# Editing a nanobody against a Paenibacillus carrier domain-containing protein

The target was a carrier domain-containing protein from Paenibacillus.

Target sequence: MYDKIVDILCAIKEDQPELRQSLSPATDLNNDIGLDSLQMIQFMLKVEDQLNVAIDYDQFDYEHLESIETFISFLKSCQSQAQPLYEDVKQ

Starting nanobody, numbered sequentially along the chain: EVQLVESGGGLVQPGGSLRLSCAASGFIMNFFSISWVRQAPGKGLEWIGRIDALGETSYNPSLESLVTISRDNSKNTLYLQMNSLRAEDTATYYCARESRPFSSGGIDGLAYWGQGTTVTVSS

The two are predicted to dock like this:
């Protein structure tokens, strides 16, 4: 999961080819990378798409961005407790 | 748990100014469009405006000259600045969040509401 998150970050920050070397599990996603508002939205959408996870934004808080490691722990909680959206099925 | 709490309401004289606050908890405010909506006594809901996930504001054209919406992400708080207040601005003021992230809808897309804060404009 860490390697995929790093790949997504590097794809968004393609003007920073040395970014991969500076990233670690302790990297603060909000403060250490310099994602602007659009890039942060792109990051979150790419995470959902490429990691096949439905993020629970009602449980997602700033503490989950404090490190890549903390973010991964949150994503794993979303995978184990994913609630599929159903419409009622007619019998 | 998603919560929105409005504050800053009260009695204000005509021509005065007031800033309302909306304290958000249980979610990252930056991922959602959040609106201010008001309801005058005996009237329906009137949409005032919103700030979206990109930080762009949109306003009801009839109120645009009187109001400013801003956000302080470090406090997870939304503000409504109101100027040149009149008696017709007497209302309960609500903040309300869209159900889905990264989208903007009208008043019908607002899923989470605060309790409201009451503003009375009277001499």
């Amino acid at each position: 999961m860490y390697d995929k998150i790093v790949d997504i970050l590097c794809a968004i920050k393609e003007d920073q080819p040395e970014l991969r070397q500076s990233l670690s599990p302790a990297t603060d996603l909000n403060n250490d990378i310099g994602l602007d508002s659009l890039q942060m939205i792109q990051f979150m959408l790419k995470v959902e798409d490429q990691l096949n996870v439905a993020i629970d934004y009602d449980q997602f808080d700033y503490e989950h961005l404090e490190s890549i490691e903390t973010f991964i722990s949150f994503l794993k909680s979303c995978q184990s407790q994913a609630q599929p959206l159903y419409e009622d099925v007619k019998q | 748990e998603v919560q929105l709490v409005e504050s800053g309401g009260g009695l204000v004289q005509p021509g005065g100014s007031l800033r309302l606050s909306c304290a958000a908890s249980g979610f990252i405010m930056n991922f959602f469009s959040i609106s201010w909506v008001r309801q005058a006594p005996g009237k329906g809901l009137e949409w005032i405006g919103r700030i979206d996930a990109l930080g762009e504001t949109s306003y009801n054209p009839s109120l645009e000259s009187l109001v400013t919406i801003s956000r302080d992400n470090s406090k997870n708080t939304l503000y409504l600045q109101m100027n040149s207040l009149r008696a017709e601005d007497t209302a309960t003021y609500y903040c309300a969040r869209e159900s889905r992230p990264f989208s903007s809808g009208g008043i019908d897309g607002l899923a989470y509401w605060g309790q409201g804060t009451t503003v009375t404009v009277s001499s």

All structures and outcomes here were predicted by computation, and none was tested experimentally.

1. Consider glycine 26 to isoleucine, which worsened predicted binding relative to the starting nanobody, the initial reference. In CDR1, Gly26 had only grazed the target loop from Tyr57 to Phe60. The mutant could not be placed reliably on the target, so its contacts were unknown, although a β-branched side chain may have suited the local backbone poorly. The edit was dropped.

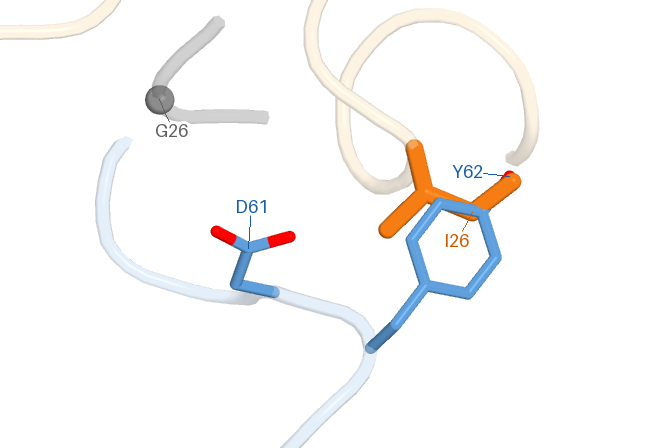
Glycine 26 to isoleucine, laid onto the reference pose, with the old residue in gray, the new side chain in orange and target Asp61 and Tyr62 in blue. The close-ups each come from a single predicted structure, whose polar contacts are dashed; some don't hold up in repeat predictions, and the text doesn't count them.

2. The predicted effect of leucine 54 to phenylalanine with phenylalanine 102 to tyrosine was an improvement in binding. In CDR2, Phe54 packed against target Leu38 and Ile41, as leucine had. In CDR3, Tyr102 kept the contacts with target Ile41, Leu45 and Tyr57, lost Met44 and added a hydrogen bond to Tyr57. Elsewhere, binder Asn30 gained packing and hydrogen bonding with target Ser37, and binder Phe31 reached target Ile41. Neither edit could be credited alone, and both entered the new reference.

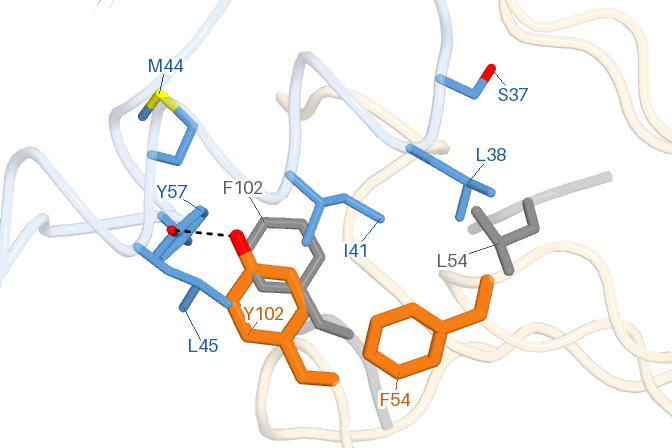
Phenylalanine 102 to tyrosine and leucine 54 to phenylalanine, with target Leu38, Ile41, Leu45 and Tyr57.

3. Phenylalanine 27 to methionine and phenylalanine 32 to tyrosine were tried together, and predicted affinity worsened. In CDR1, Phe27 had brushed target Tyr57, Phe60 and Asp61, while binder Phe32 had rested against target Tyr57. No dependable complex emerged to show which edit was responsible, and the pair was discarded.

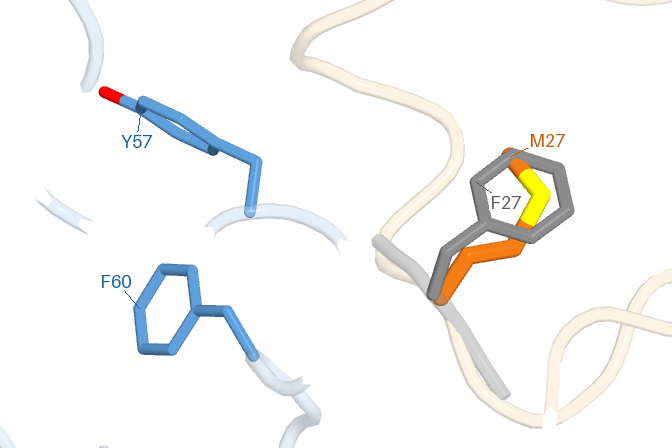
Phenylalanine 27 to methionine, with target Tyr57 and Phe60.

4. There was reason to expect that tyrosine 102 to valine made binding much weaker. Binder Tyr102 had lain against target Ile41, Leu45 and Tyr57 and hydrogen-bonded to Tyr57. The mutant's pose was uncertain, but valine was probably too short to span this patch, and its side chain could not form a hydrogen bond. Tyrosine stayed.

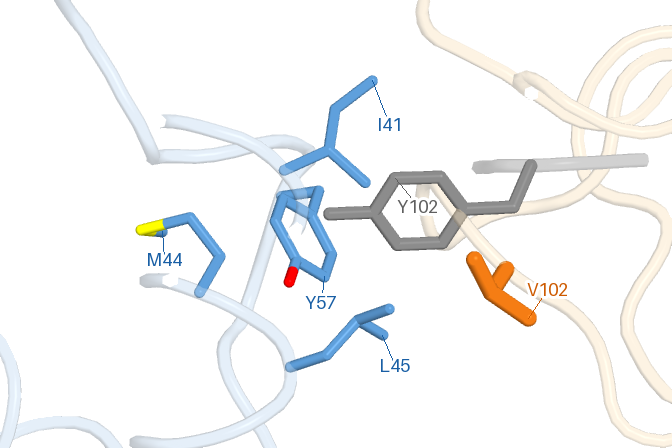
Tyrosine 102 to valine, with target Ile41, Met44, Leu45 and Tyr57.

5. In silico, the mutant combining glycine 26 to asparagine, phenylalanine 31 to tyrosine and tyrosine 102 to valine fell far below the reference in affinity. In CDR1, Phe31 had nestled among target Met40, Ile41, Met44, Tyr57 and Phe60. The mutant had no trustworthy pose and was rejected. Because the valine edit had been very costly alone, the result said little about its companions.

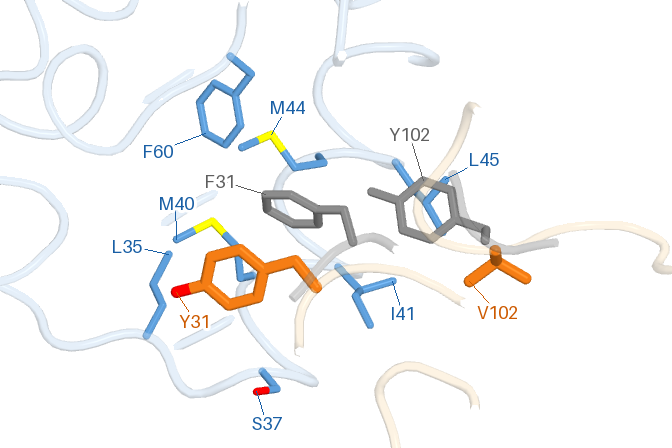
Phenylalanine 31 to tyrosine and tyrosine 102 to valine, with target Met40, Ile41, Met44, Leu45 and Phe60.

6. When phenylalanine 31 to methionine was introduced, the predicted verdict for binding was impairment. The contacts of Met31 could not be established. Methionine preserved the position's hydrophobic character, so the loss suggested that the pocket formed by target Met40, Ile41, Met44, Tyr57 and Phe60 preferred a rigid, flat ring to a flexible chain. The reference stood.

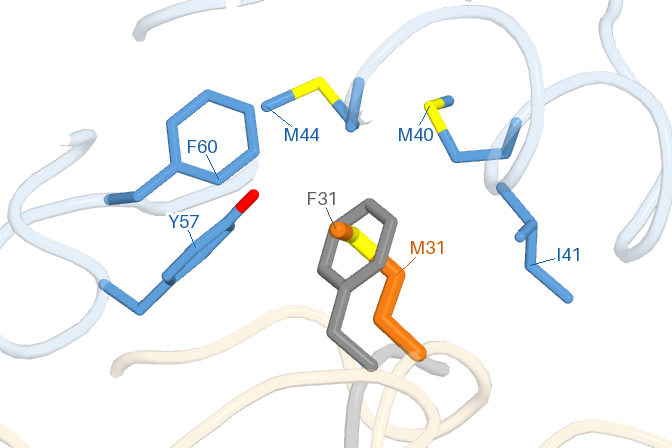
Phenylalanine 31 to methionine, with target Met40, Ile41, Met44, Tyr57 and Phe60.

7. Consider phenylalanine 31 to tyrosine on its own, which greatly worsened predicted binding. The edit added only a hydroxyl to the ring occupying that largely nonpolar pocket, yet it left the binding geometry unresolved. Plausibly the hydroxyl lacked room, or had to shed water without finding a hydrogen-bond partner. Phenylalanine was retained.

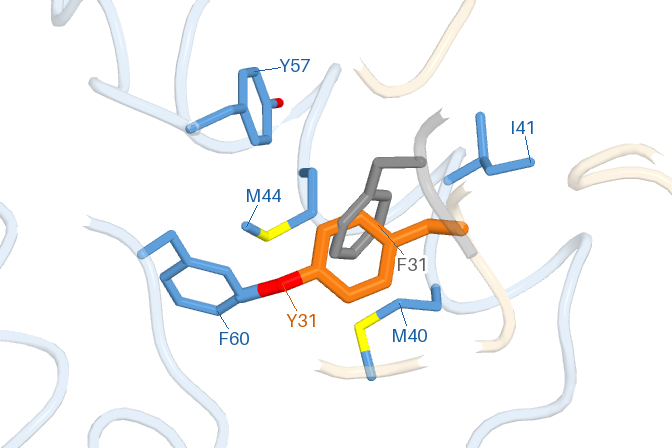
Phenylalanine 31 to tyrosine, with target Met40, Ile41, Met44, Tyr57 and Phe60.

8. The combined effect of glycine 26 to lysine, isoleucine 28 to asparagine and phenylalanine 31 to valine was a large reduction in predicted binding. In CDR1, Ile28 had packed against target Phe60, Asp61 and Tyr62. Making it polar while shrinking binder Phe31 probably removed much hydrophobic contact, though no reliable structure confirmed this. None of the edits was kept.

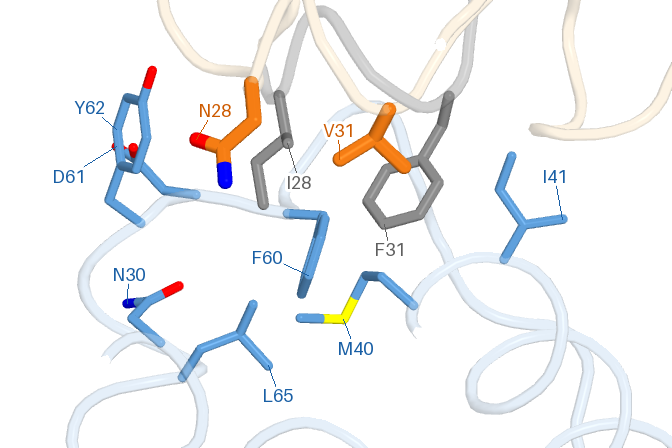
Phenylalanine 31 to valine and isoleucine 28 to asparagine, with target Met40, Ile41, Phe60, Asp61 and Tyr62.

9. Glycine 26 to histidine, isoleucine 28 to tyrosine and proline 101 to tyrosine were made together, and computed affinity worsened sharply. Binder Ile28 had covered target Phe60 to Tyr62, and Pro101 in CDR3 had leaned on target Tyr57. Larger rings may have crowded these sites, or losing proline may have loosened CDR3. The mutant could not be positioned with confidence and was set aside.

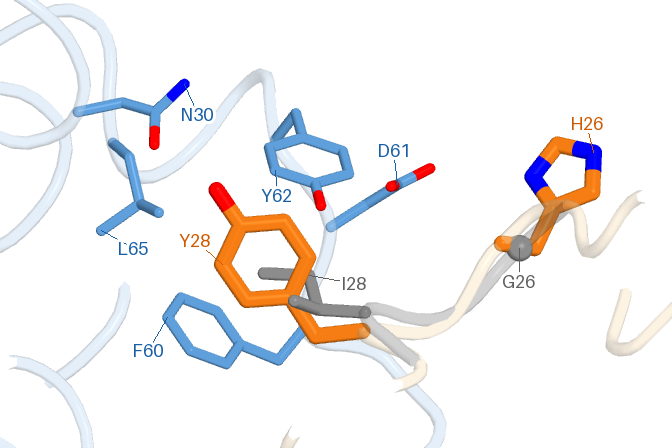
Isoleucine 28 to tyrosine and glycine 26 to histidine, laid onto the reference pose, with target Phe60, Asp61 and Tyr62.

10. There was reason to expect that asparagine 30 to tyrosine made binding stronger. In CDR1, Asn30 had packed against target Ser37 and hydrogen-bonded to it, including its backbone. Tyr30 gave up those bonds and lay across target Ser37, Met40 and Ile41, while binder Phe54 lost contact with target Ile41. Broader packing on this helix apparently outweighed polar bonds that water could also supply. The mutant became the reference.

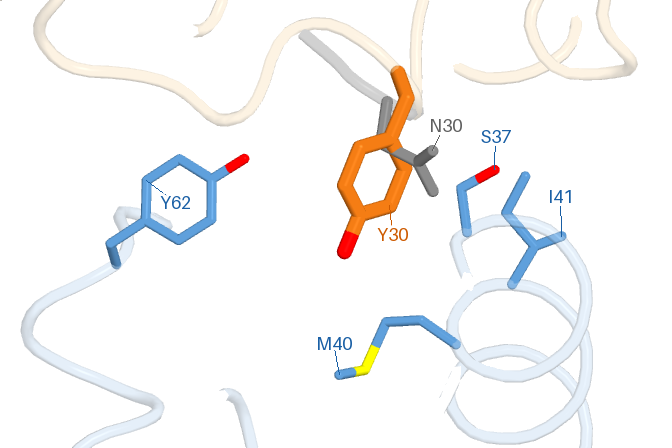
Asparagine 30 to tyrosine, with target Ser37, Met40, Ile41 and Tyr62.

11. In silico, phenylalanine 27 to methionine alone improved affinity over the reference. Binder Phe27 had skimmed target Tyr57, Phe60 and Asp61, and Met27 made equally faint contact with target Phe60, Asp61 and Tyr62, so the contacts did not explain the gain. The result cast suspicion on binder Tyr32 in mutant 3, although that mutant also lacked Tyr30. Met27 was carried forward.

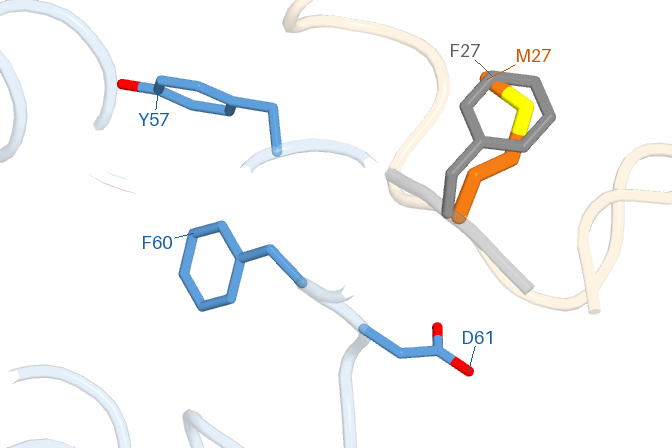
Phenylalanine 27 to methionine, with target Tyr57, Phe60 and Asp61.

12. When phenylalanine 31 to valine, proline 101 to tryptophan and tyrosine 112 to arginine were introduced, the predicted verdict was severely impaired binding. Binder Phe31 had filled the hydrophobic pocket, while in CDR3 Pro101 had met target Tyr57 and Tyr112 had hydrogen-bonded to target Asp58. Arginine could in principle pair with that aspartate, but no credible pose supported this. The edits, whose effects could not be separated, were dropped.

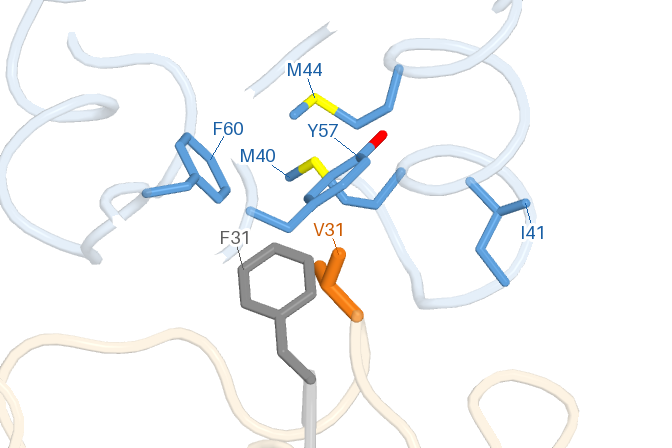
Phenylalanine 31 to valine, with target Met40, Ile41, Met44, Tyr57 and Phe60.

13. Consider glycine 26 to histidine, phenylalanine 31 to tryptophan and arginine 97 to lysine, which together made predicted binding far worse. Tryptophan may have been too large for the pocket that held binder Phe31. In CDR3, Arg97 had formed a salt bridge with target Asp58, and lysine kept the charge with less reach. Both explanations were tentative because the mutant's placement was uncertain. The reference was unchanged.

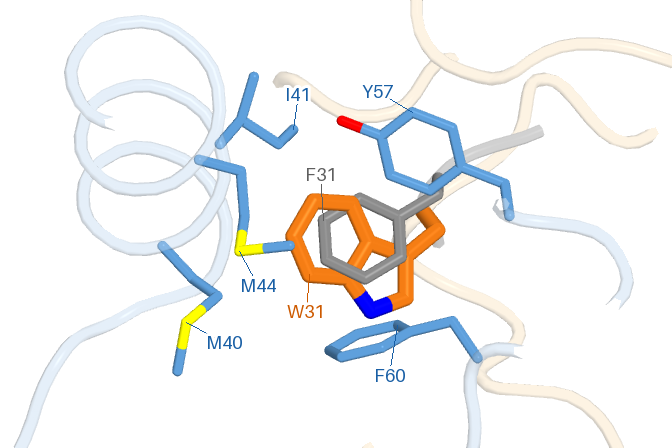
Phenylalanine 31 to tryptophan, with target Met40, Ile41, Met44, Tyr57 and Phe60.

14. The effect of glycine 26 to arginine on predicted binding, judged against the reference, was about neutral. Like glycine, Arg26 only grazed target Asp58, Phe60 and Asp61, and it formed no salt bridge with either aspartate. The nanobody's framework Asn73 lost a hydrogen bond to target Ser37. Position 26 thus seemed to tolerate a long side chain without profiting from it, and glycine stayed.

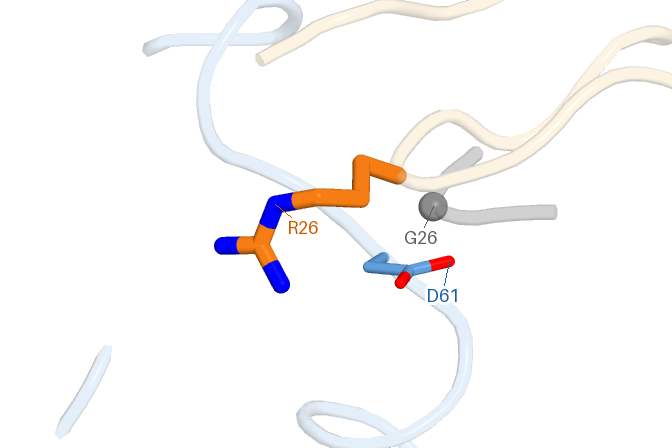
Glycine 26 to arginine, with target Asp61.

15. Serine 33 to threonine in CDR1 was combined with serine 103 to threonine and isoleucine 107 to methionine in CDR3, and predicted affinity improved. None of these positions touched the target consistently before or after, so direct contacts offered no explanation. An indirect influence on loop shape was possible. All three edits passed into the reference.

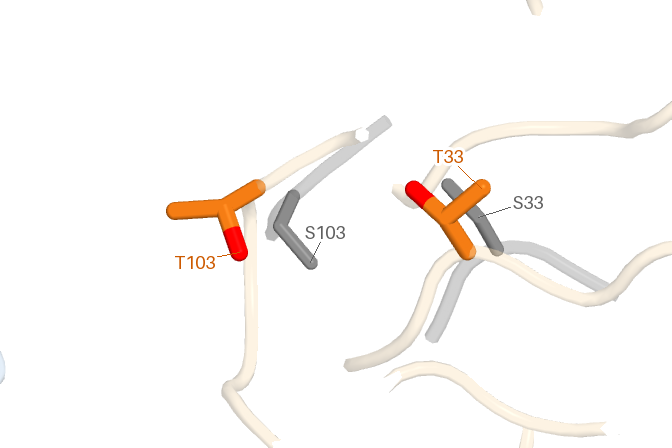
Serine 33 to threonine and serine 103 to threonine, with no target residue near enough to be drawn.

16. There was reason to expect that glycine 26 to phenylalanine, methionine 27 to tyrosine and alanine 53 to tyrosine made binding much weaker. All three original residues had made only glancing contact. Now binder Tyr27 packed against target Phe60, Tyr53 in CDR2 against target Ile41, and framework Val2 against target Asp58, which binder Phe26 merely brushed. Binder Asn73 lost its bond to target Ser37, but mutant 14 had tolerated that loss, so the contacts did not account for the decline. The mutant was rejected.

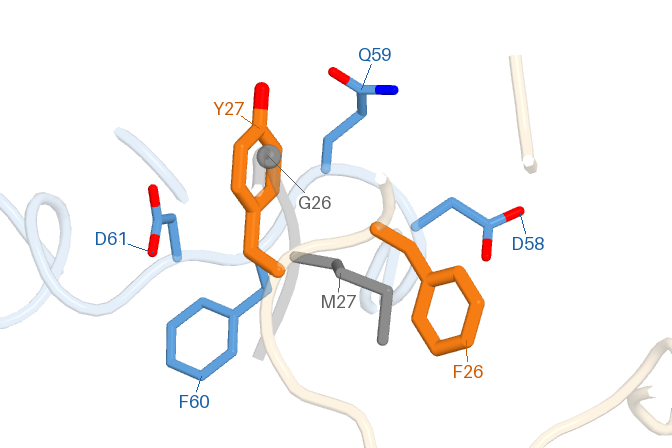
Methionine 27 to tyrosine and glycine 26 to phenylalanine, with target Asp58, Gln59, Phe60 and Asp61.

17. In silico, the mutant carrying tyrosine 30 to leucine, arginine 100 to asparagine and tyrosine 102 to phenylalanine declined steeply in affinity. In the reference, binder Tyr30 had packed against target Ser37 and Met40, and leucine kept those contacts while adding target Ile41. Position 100 in CDR3 made no lasting contact in either form. Binder Phe102 preserved the packing but lost the hydrogen bond to target Tyr57, a plausible contributor that was not isolated. The edits were discarded.

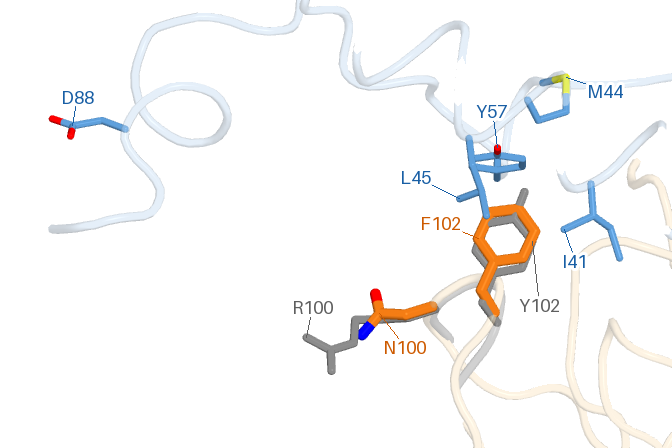
Tyrosine 102 to phenylalanine and arginine 100 to asparagine, with target Ile41, Leu45, Tyr57 and Asp88.

18. When arginine 97 to asparagine was introduced, the predicted verdict for binding was a large impairment. Short and uncharged, Asn97 made no stable contact with the target. The salt bridge to target Asp58 disappeared, as did the hydrogen bond from binder Tyr112 to the same residue. Arginine therefore seemed both to balance the charge and to support a neighboring interaction, and it was retained.

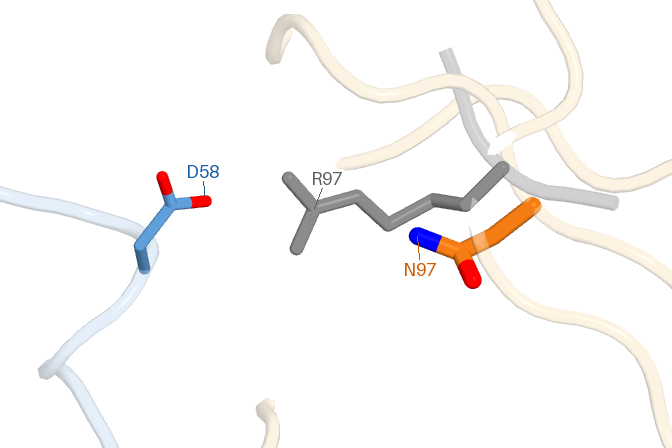
Arginine 97 to asparagine, with target Asp58.

19. Consider phenylalanine 31 to methionine, phenylalanine 32 to tyrosine and tyrosine 102 to methionine, which together greatly weakened predicted binding. Binder Met31 kept target Tyr57 and Phe60 but lost Met40, Ile41 and Met44. Binder Tyr32 scarcely reached target Tyr57, and binder Met102 held only target Ile41 and Leu45. The unedited binder Arg97 and Tyr112 also lost their bonds to target Asp58, suggesting that aromatic packing had helped align them. The reference stood.

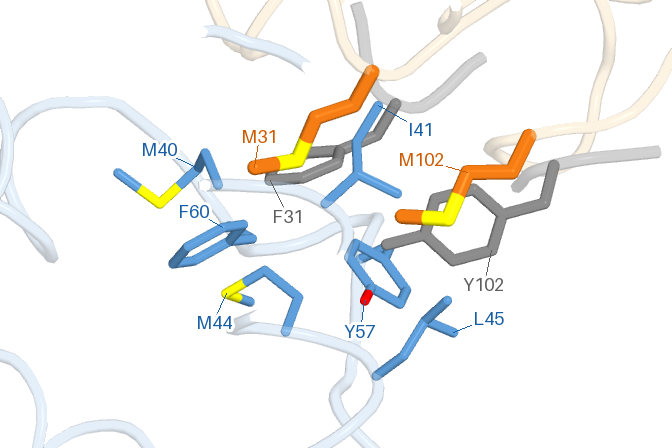
Phenylalanine 31 to methionine and tyrosine 102 to methionine, with target Met40, Ile41, Met44, Leu45, Tyr57 and Phe60.

The best design overall was mutant 15, which had a confidently modeled interface and was predicted to bind far better than the starting nanobody. Its accumulated edits gave it Met27, Tyr30, Thr33, Phe54, Tyr102, Thr103 and Met107.

Final sequence: EVQLVESGGGLVQPGGSLRLSCAASGMIMYFFTISWVRQAPGKGLEWIGRIDAFGETSYNPSLESLVTISRDNSKNTLYLQMNSLRAEDTATYYCARESRPYTSGGMDGLAYWGQGTTVTVSS

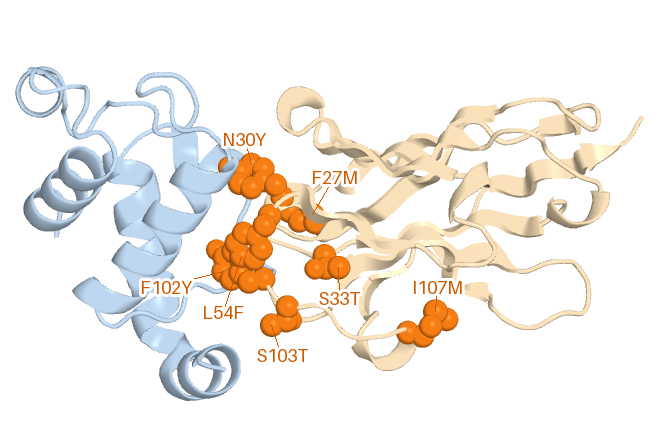
The whole final complex, with the target in pale blue, the binder in pale orange and the side chains that differ from the start as orange spheres.

Against this target, the predictions favored well-fitted aromatic rings bridging the helix from Ser37 to Leu45 and the loop around Tyr57. Binder position 31 called for phenylalanine, and position 102 did best with tyrosine, which both packed and hydrogen-bonded. Binder Tyr30 and Phe54 extended coverage of the helix, binder Phe32 and Pro101 met target Tyr57, and the hydrophobic binder Ile28 covered target Phe60 to Tyr62. Target Asp58 was best served by a salt bridge from binder Arg97 alongside a hydrogen bond from Tyr112. In the framework, Asn73 hydrogen-bonded to target Ser37 and Tyr62, and Asn76 rested against that tyrosine. Methionine at position 27 and the grouped edits at 33, 103 and 107 were favored for reasons the contacts did not reveal.

The predictions disfavored methionine or tyrosine at binder position 31, valine at 102, asparagine at 97 and isoleucine at 26. Replacements at 28, 32, 101 and 112 appeared only in losing combinations, so the case against them was less certain. Bulky rings at the interface margin, also tried only in groups, lowered predicted binding even when they added contacts.